The target is a DUF4351 domain-containing protein from Paracandidimonas soli, possibly just one domain of it: MLTLPSALAPDFEQATRAIEQEYTMSFVMSFERNAEARGKAEGMLSILQYQLSRKFGALPDWVDTRLKQADTDTLVLWSDRILFADTLEEVFEVRN

The starting binder was an antibody Fv: VH: EVQLVESGGGVVQPGRSLRLSCAASGFTISFYPTHWVRQAPGRGLEWVAVIFPRGGSTHYVDSVKGRFTISRDNSKNTLYLQMNSLRAEDTAVYFCASEVVSDGEITHYWGQGTLVTVSS VL: DIQMTQSPSSLSASVGDRVTITCRASQSRELTVNWYQQKPGKAPNLLIFANFFLASGVPSRFSGSGSGTEFTLTISSLQPEDFAAYYCLQLIKYPGTFGQGTRLEIK

The site was mostly helical. The heavy chain lay mainly along target Phe12 to Arg33, the light chain along Glu42 to Lys68, and both reached Phe27, Tyr50 and Arg54. Below, binder residues are marked heavy or light and numbered sequentially along each chain; unmarked residues are the target's. All structures and binding effects here were computed, not measured.

The first variant changed light Leu91 to Ala, where the leucine had a backbone hydrogen bond with Arg54. In silico, affinity improved over the starting design, and the mutation was kept. Alanine preserved the bond while nearby contacts rearranged, suggesting that the larger side chain was unnecessary.

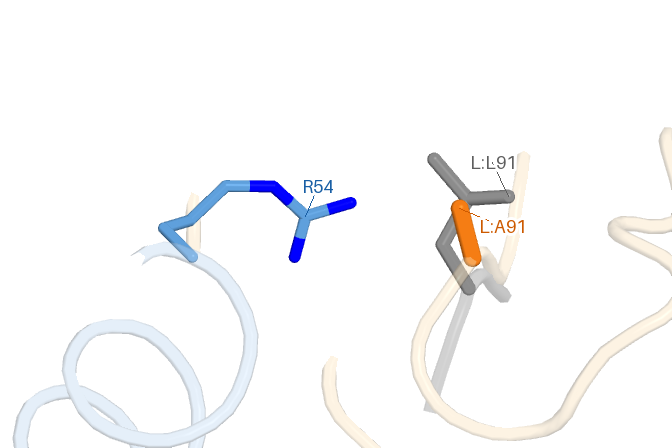
Light Leu91 to Ala beside Arg54, with the old side chain gray, the new one orange and the target blue. Here and below, any dashes link polar atoms that lie close in one sampled model; a bond that most other predictions lack is treated as absent in the text.

Next came light Phe52 to Ser, Phe53 to Trp and Ile92 to Gly. The phenylalanines had covered a patch including Phe31, Gly43 and Ile47, while the isoleucine touched Gln49 and Tyr50. Predicted binding fell far below the best design so far. No reliable pose emerged, so the cause was unclear.

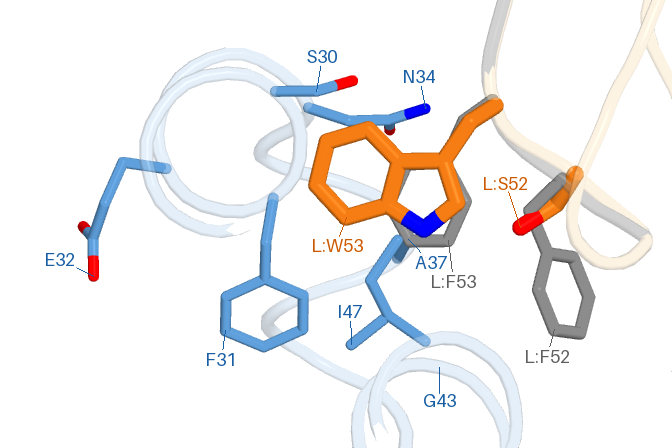
Light Phe53 to Trp and Phe52 to Ser, overlaid on the earlier pose near Phe31, Asn34 and Ile47.

Another variant combined heavy Pro33 to Trp with light Ala50 to Trp and Phe53 to His. The proline had grazed Tyr23 and Arg54, the alanine sat against Ile47 and Tyr50, and the phenylalanine against Phe31 and Ile47. So changed, the binder was predicted to hold far more loosely. It could not be placed with confidence; two added tryptophans may have crowded the interface.

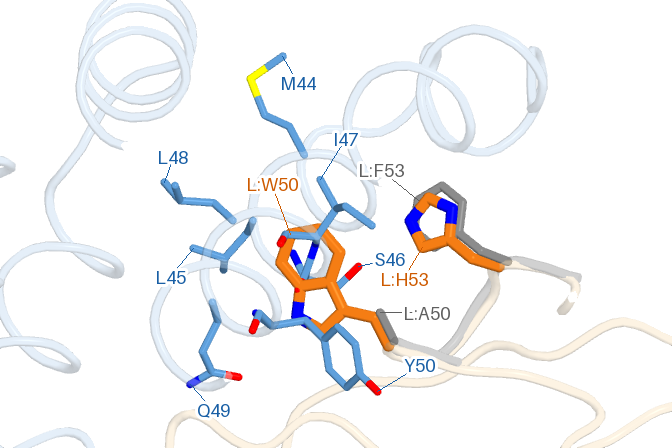
Light Phe53 to His and Ala50 to Trp, overlaid on the earlier pose near Ser46, Ile47 and Tyr50.

Light Glu30 to Trp replaced an acid lying against Asp64 and Lys68. Computed affinity rose, making this the best design so far. Tryptophan kept a backbone hydrogen bond with Gln49 and spread over Glu42, Leu45 and Ser46. It probably helped by covering more helix and removing a negative charge near Asp64.

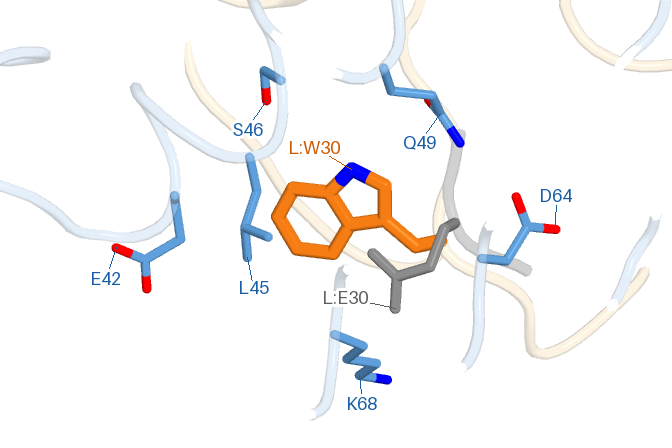
Light Glu30 to Trp among Leu45, Gln49, Asp64 and Lys68.

Light Phe49 to Leu altered a framework residue touching Phe27, Ser30 and Tyr50. Modelled binding after the mutation was sharply reduced. Leucine still reached both target rings but lost Ser30, and probably filled the space less well than a flat aromatic side chain.

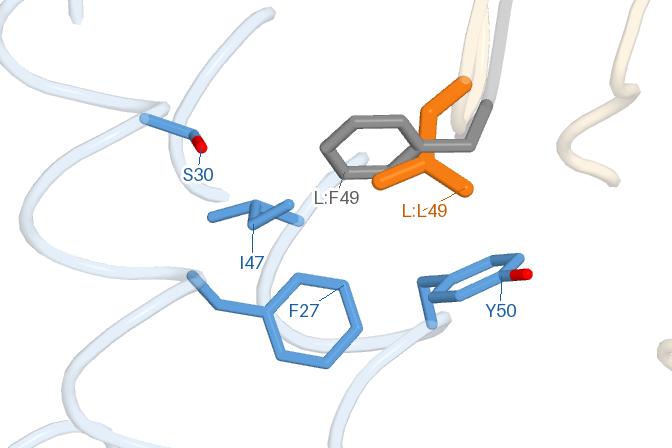
Light Phe49 to Leu with Phe27, Ser30, Ile47 and Tyr50.

Heavy His59 to Arg came with light Leu31 to Gly and Thr32 to Ala. The first two had only brushed the target, but the threonine touched Ser46 and hydrogen-bonded to Gln49. This binder was expected to bind much more weakly, and had no dependable pose. Lost threonine contacts or a floppier loop could have contributed.

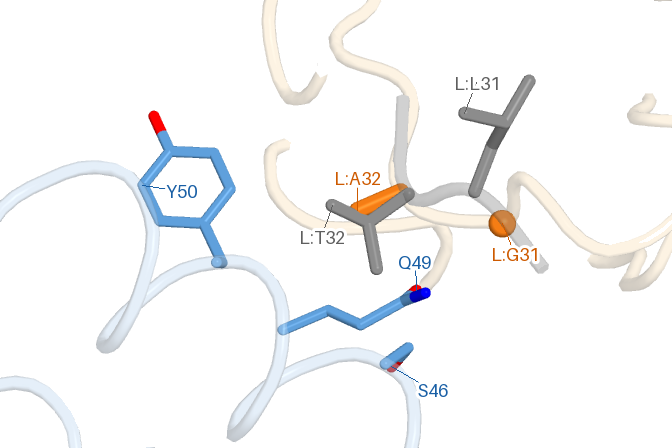
Light Thr32 to Ala and Leu31 to Gly near Ser46, Gln49 and Tyr50.

Heavy Phe31 to Trp and Arg54 to Gln were tried with light Leu31 to Ser. The phenylalanine had rested on Phe12, Ala15 and Ile19, the arginine paired with Glu13 and Glu20, and the leucine skimmed Gln49. In silico, affinity declined steeply. Tryptophan kept the same partners, whereas glutamine traded both salt bridges for a contact with Met1, making the lost charge a plausible but unisolated cause.

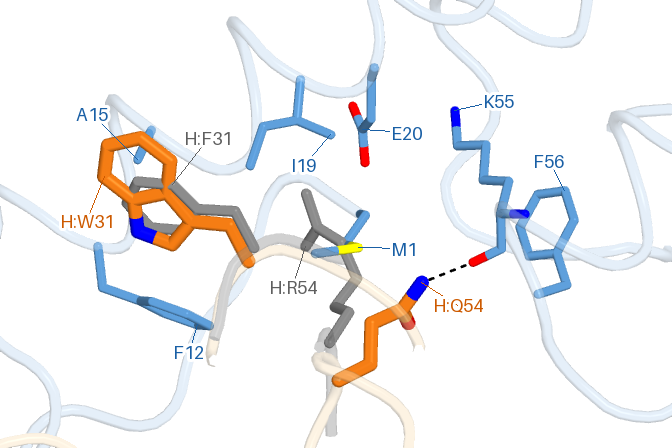
Heavy Arg54 to Gln and Phe31 to Trp with Met1, Phe12, Ile19 and Glu20.

Heavy Tyr32 to Arg, heavy Phe52 to Gly and light Ile92 to Ala followed. The originals had met Ile19 and Tyr23, Gly57, and Gln49 and Tyr50, respectively. Predicted binding was greatly reduced. There was no trustworthy pose to inspect, though disrupting three nonpolar contacts at once was a likely reason.

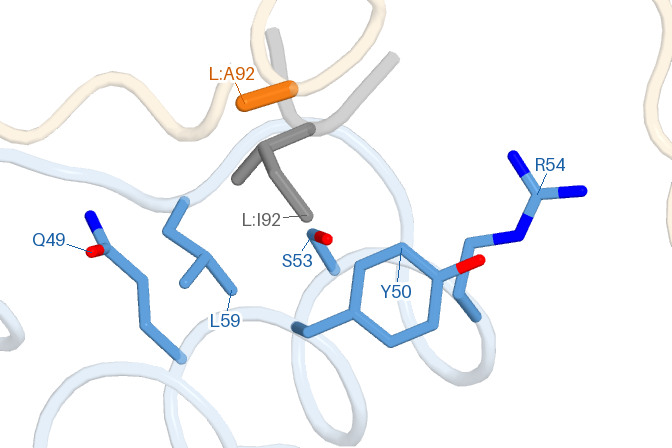
Light Ile92 to Ala near Gln49, Tyr50 and Ser53.

Heavy Val101 to Thr put a hydroxyl on a side chain touching Glu22 and Tyr23. The variant was predicted to bind about as before, and valine stayed. Threonine met Tyr23 and Ser26, its similar branched shape apparently serving equally well.

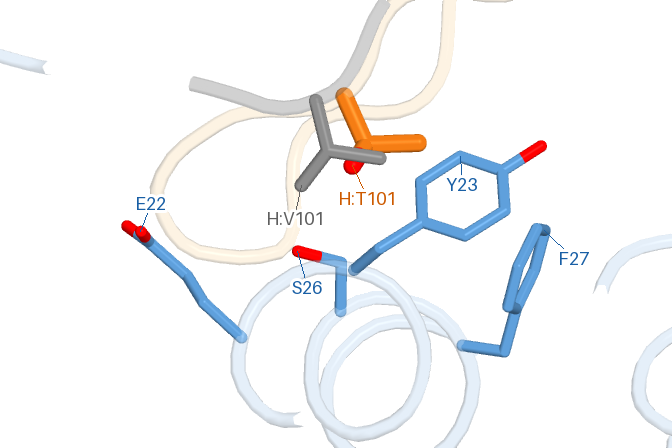
Heavy Val101 to Thr beside Glu22, Tyr23 and Ser26.

The next variant carried light Thr32 to Val, Phe52 to His and Lys93 to Arg. Threonine had bonded to Gln49, phenylalanine covered Glu42, Gly43 and Ser46, and lysine bridged Asp61 and Asp64. Computed affinity declined relative to the best design so far. Valine lost the hydrogen bonds, histidine made only glancing contact, and arginine kept just the Asp64 bridge. Any of these might have mattered.

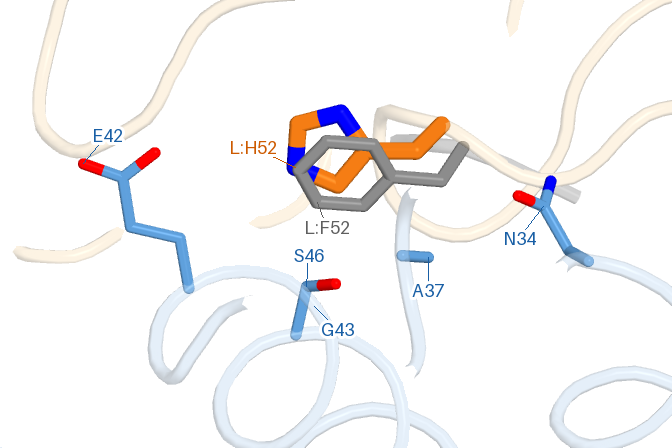
Light Phe52 to His with Asn34, Glu42, Gly43 and Ser46.

Heavy Ser57 to Gln, Val100 to Gly and Ile106 to Pro came together. Only the isoleucine had steady contacts, with Ser26 and Phe27. Modelled binding improved, and all three were carried forward. Proline kept those partners, glycine grazed Tyr23, and glutamine hydrogen-bonded to the backbone of Phe56 and Ala58. Its longer reach to that loop may have helped, though this variant could not separate the three effects.

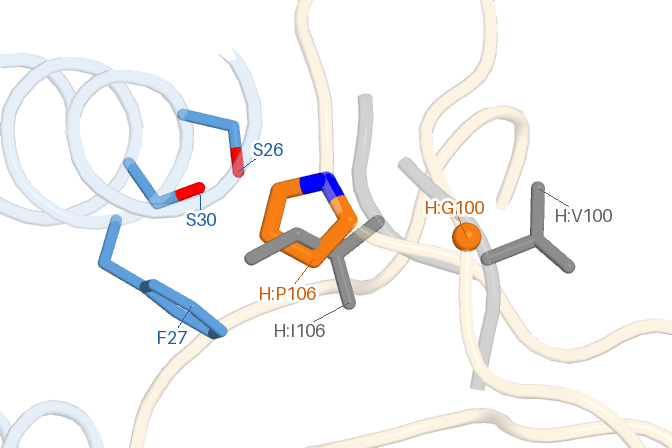
Heavy Ile106 to Pro and Val100 to Gly near Ser26, Phe27 and Ser30.

Light Lys93 to Arg was then tried alone, replacing the lysine between Asp61 and Asp64. The binder was expected to hold about as tightly as before, and the mutation was not kept. Arginine paired only with Asp64, so one salt bridge seemed sufficient.

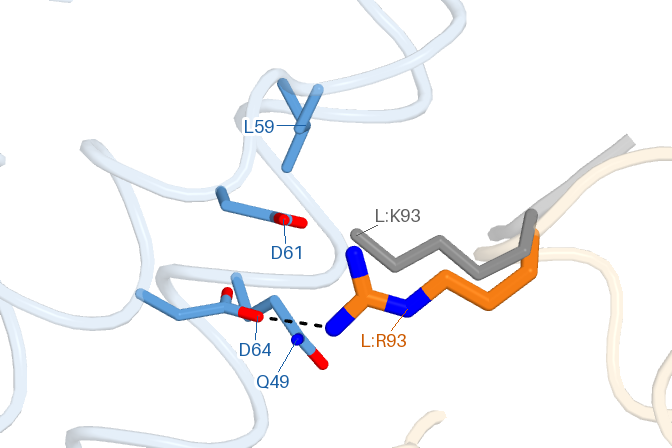
Light Lys93 to Arg beside Asp61 and Asp64.

Heavy Gly104 to Arg added a side chain where glycine had skimmed Ser26 and Met29. In silico, affinity dropped far below the best design so far. Arginine hardly engaged the target, and its loop neighbors lost packing against Tyr23, Ser26 and Arg33. The loop may need glycine's small size or backbone freedom.

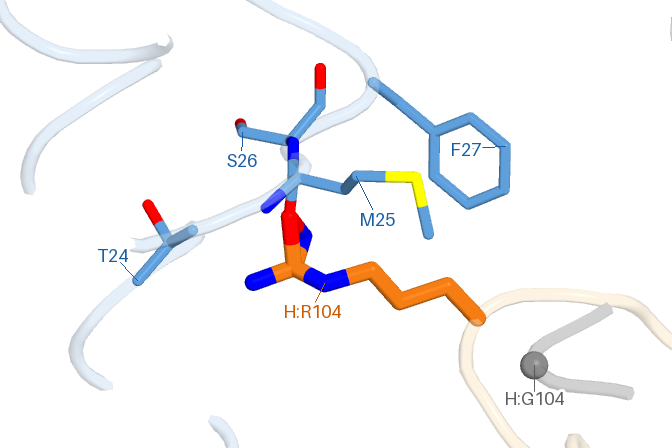
Heavy Gly104 to Arg near Met25, Ser26 and Phe27, with the earlier binder overlaid on the new pose.

Light Tyr94 to Thr shortened a residue that hydrogen-bonded to Arg54 and touched Ala58. Predicted binding was reduced. Threonine kept Ala58 but lost the bond, presumably because its hydroxyl could not reach as far.

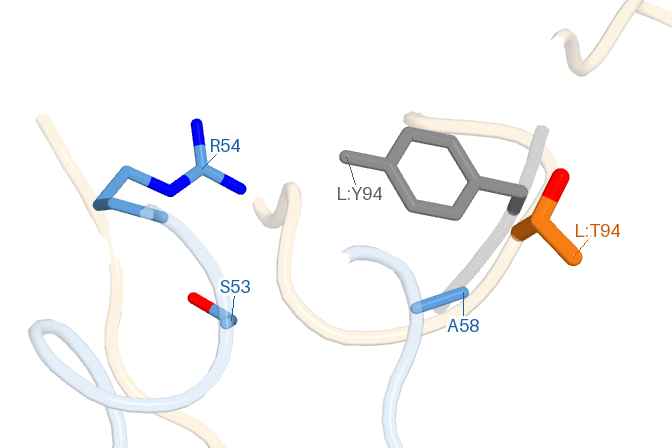
Light Tyr94 to Thr with Ser53, Arg54 and Ala58.

Heavy Phe31 to Gly and Ser102 to His were combined with light Lys93 to Arg. The phenylalanine had lain on Thr16 and Ile19, the serine had no steady partner, and the lysine bridged Asp61 and Asp64. With all three adopted, the binder was predicted to bind more tightly, becoming the best design so far. Glycine made little contact, histidine nothing lasting, and arginine held Asp64. Meanwhile heavy Thr28 reached Ile19 and heavy Asn74 reached Phe12, perhaps because removing the ring let the chain settle differently. Arginine alone had been neutral, which pointed toward the heavy mutations.

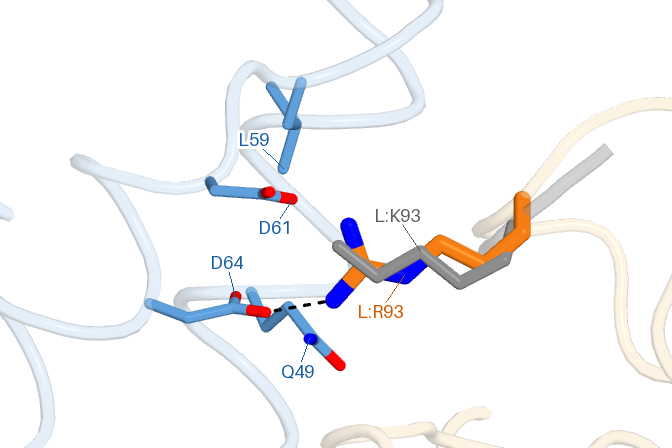
Light Lys93 to Arg with Gln49, Leu59, Asp61 and Asp64.

Light Phe52 to Ser, now on its own, removed the ring covering Glu42, Gly43 and Ser46. Computed affinity declined. Serine made no lasting contact, probably because the shallow helix surface at Gly43 needs a large, nonpolar partner.

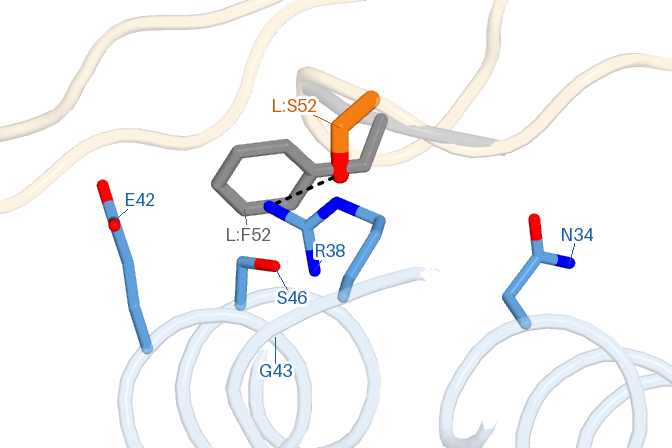
Light Phe52 to Ser beside Glu42, Gly43 and Ser46.

Heavy Pro33 to Ser changed a residue that only brushed Tyr23 and Arg54. Modelled binding was much weaker. Serine lay against Arg54, but the pose shifted and heavy Tyr32 lost Ile19 and Tyr23. Proline's rigidity may have been holding its neighbors in place.

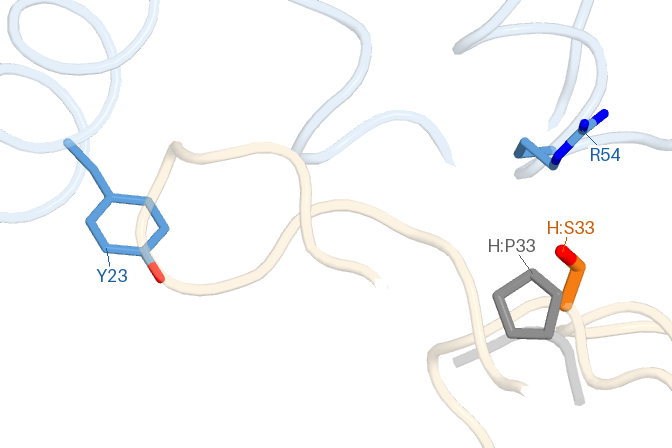
Heavy Pro33 to Ser with Tyr23 and Arg54.

Heavy Pro106 to Ile restored the starting residue where proline touched Ser26 and Phe27. The variant was predicted to bind much as before, and proline stayed. Isoleucine kept both contacts and added Tyr23. The earlier gain that included proline therefore probably owed more to heavy Gln57, heavy Gly100 or both.

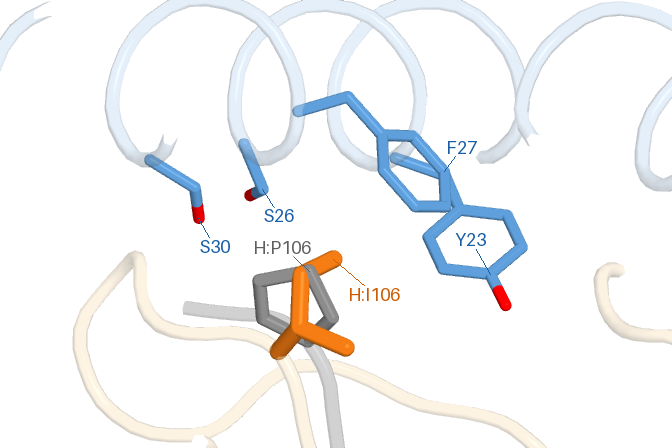
Heavy Pro106 to Ile beside Tyr23, Ser26 and Phe27.

The overall best design carried heavy Gly31, Gln57, Gly100, His102 and Pro106 with light Trp30, Ala91 and Arg93. It was predicted to bind far better than the start, through a confidently modelled interface.

Its sequence was: VH: EVQLVESGGGVVQPGRSLRLSCAASGFTISGYPTHWVRQAPGRGLEWVAVIFPRGGQTHYVDSVKGRFTISRDNSKNTLYLQMNSLRAEDTAVYFCASEGVHDGEPTHYWGQGTLVTVSS VL: DIQMTQSPSSLSASVGDRVTITCRASQSRWLTVNWYQQKPGKAPNLLIFANFFLASGVPSRFSGSGSGTEFTLTISSLQPEDFAAYYCLQAIRYPGTFGQGTRLEIK

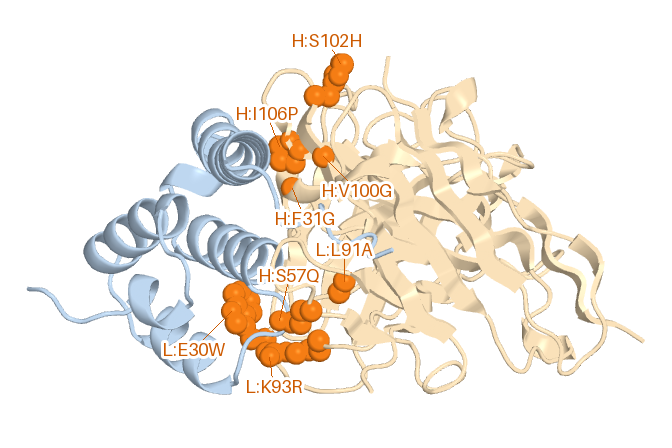
The final complex, with the target pale blue, the binder pale orange and the mutated side chains as orange spheres.

For this target, the predictions favored aromatic side chains across the helices: light Trp30 on Leu45 and Gln49, light Phe49 against Phe27 and Tyr50, and light Phe52 over Gly43. Light Phe53 and heavy Tyr32 extended that cover, though neither was tested alone. Favored polar contacts included light Tyr94 reaching Arg54, a positive residue at light 93 facing Asp64 and, less certainly, heavy Arg54 pairing with Glu20 and heavy Gln57 bonding to the target's loop backbone. Alanine suited light 91, while heavy 101 accepted Val or Thr and heavy 106 Ile or Pro.

The predictions argued against shrinking the aromatics at light 49, 52 and 94, and against disturbing heavy Pro33 or heavy Gly104, which made little contact themselves but appeared to position the residues that did.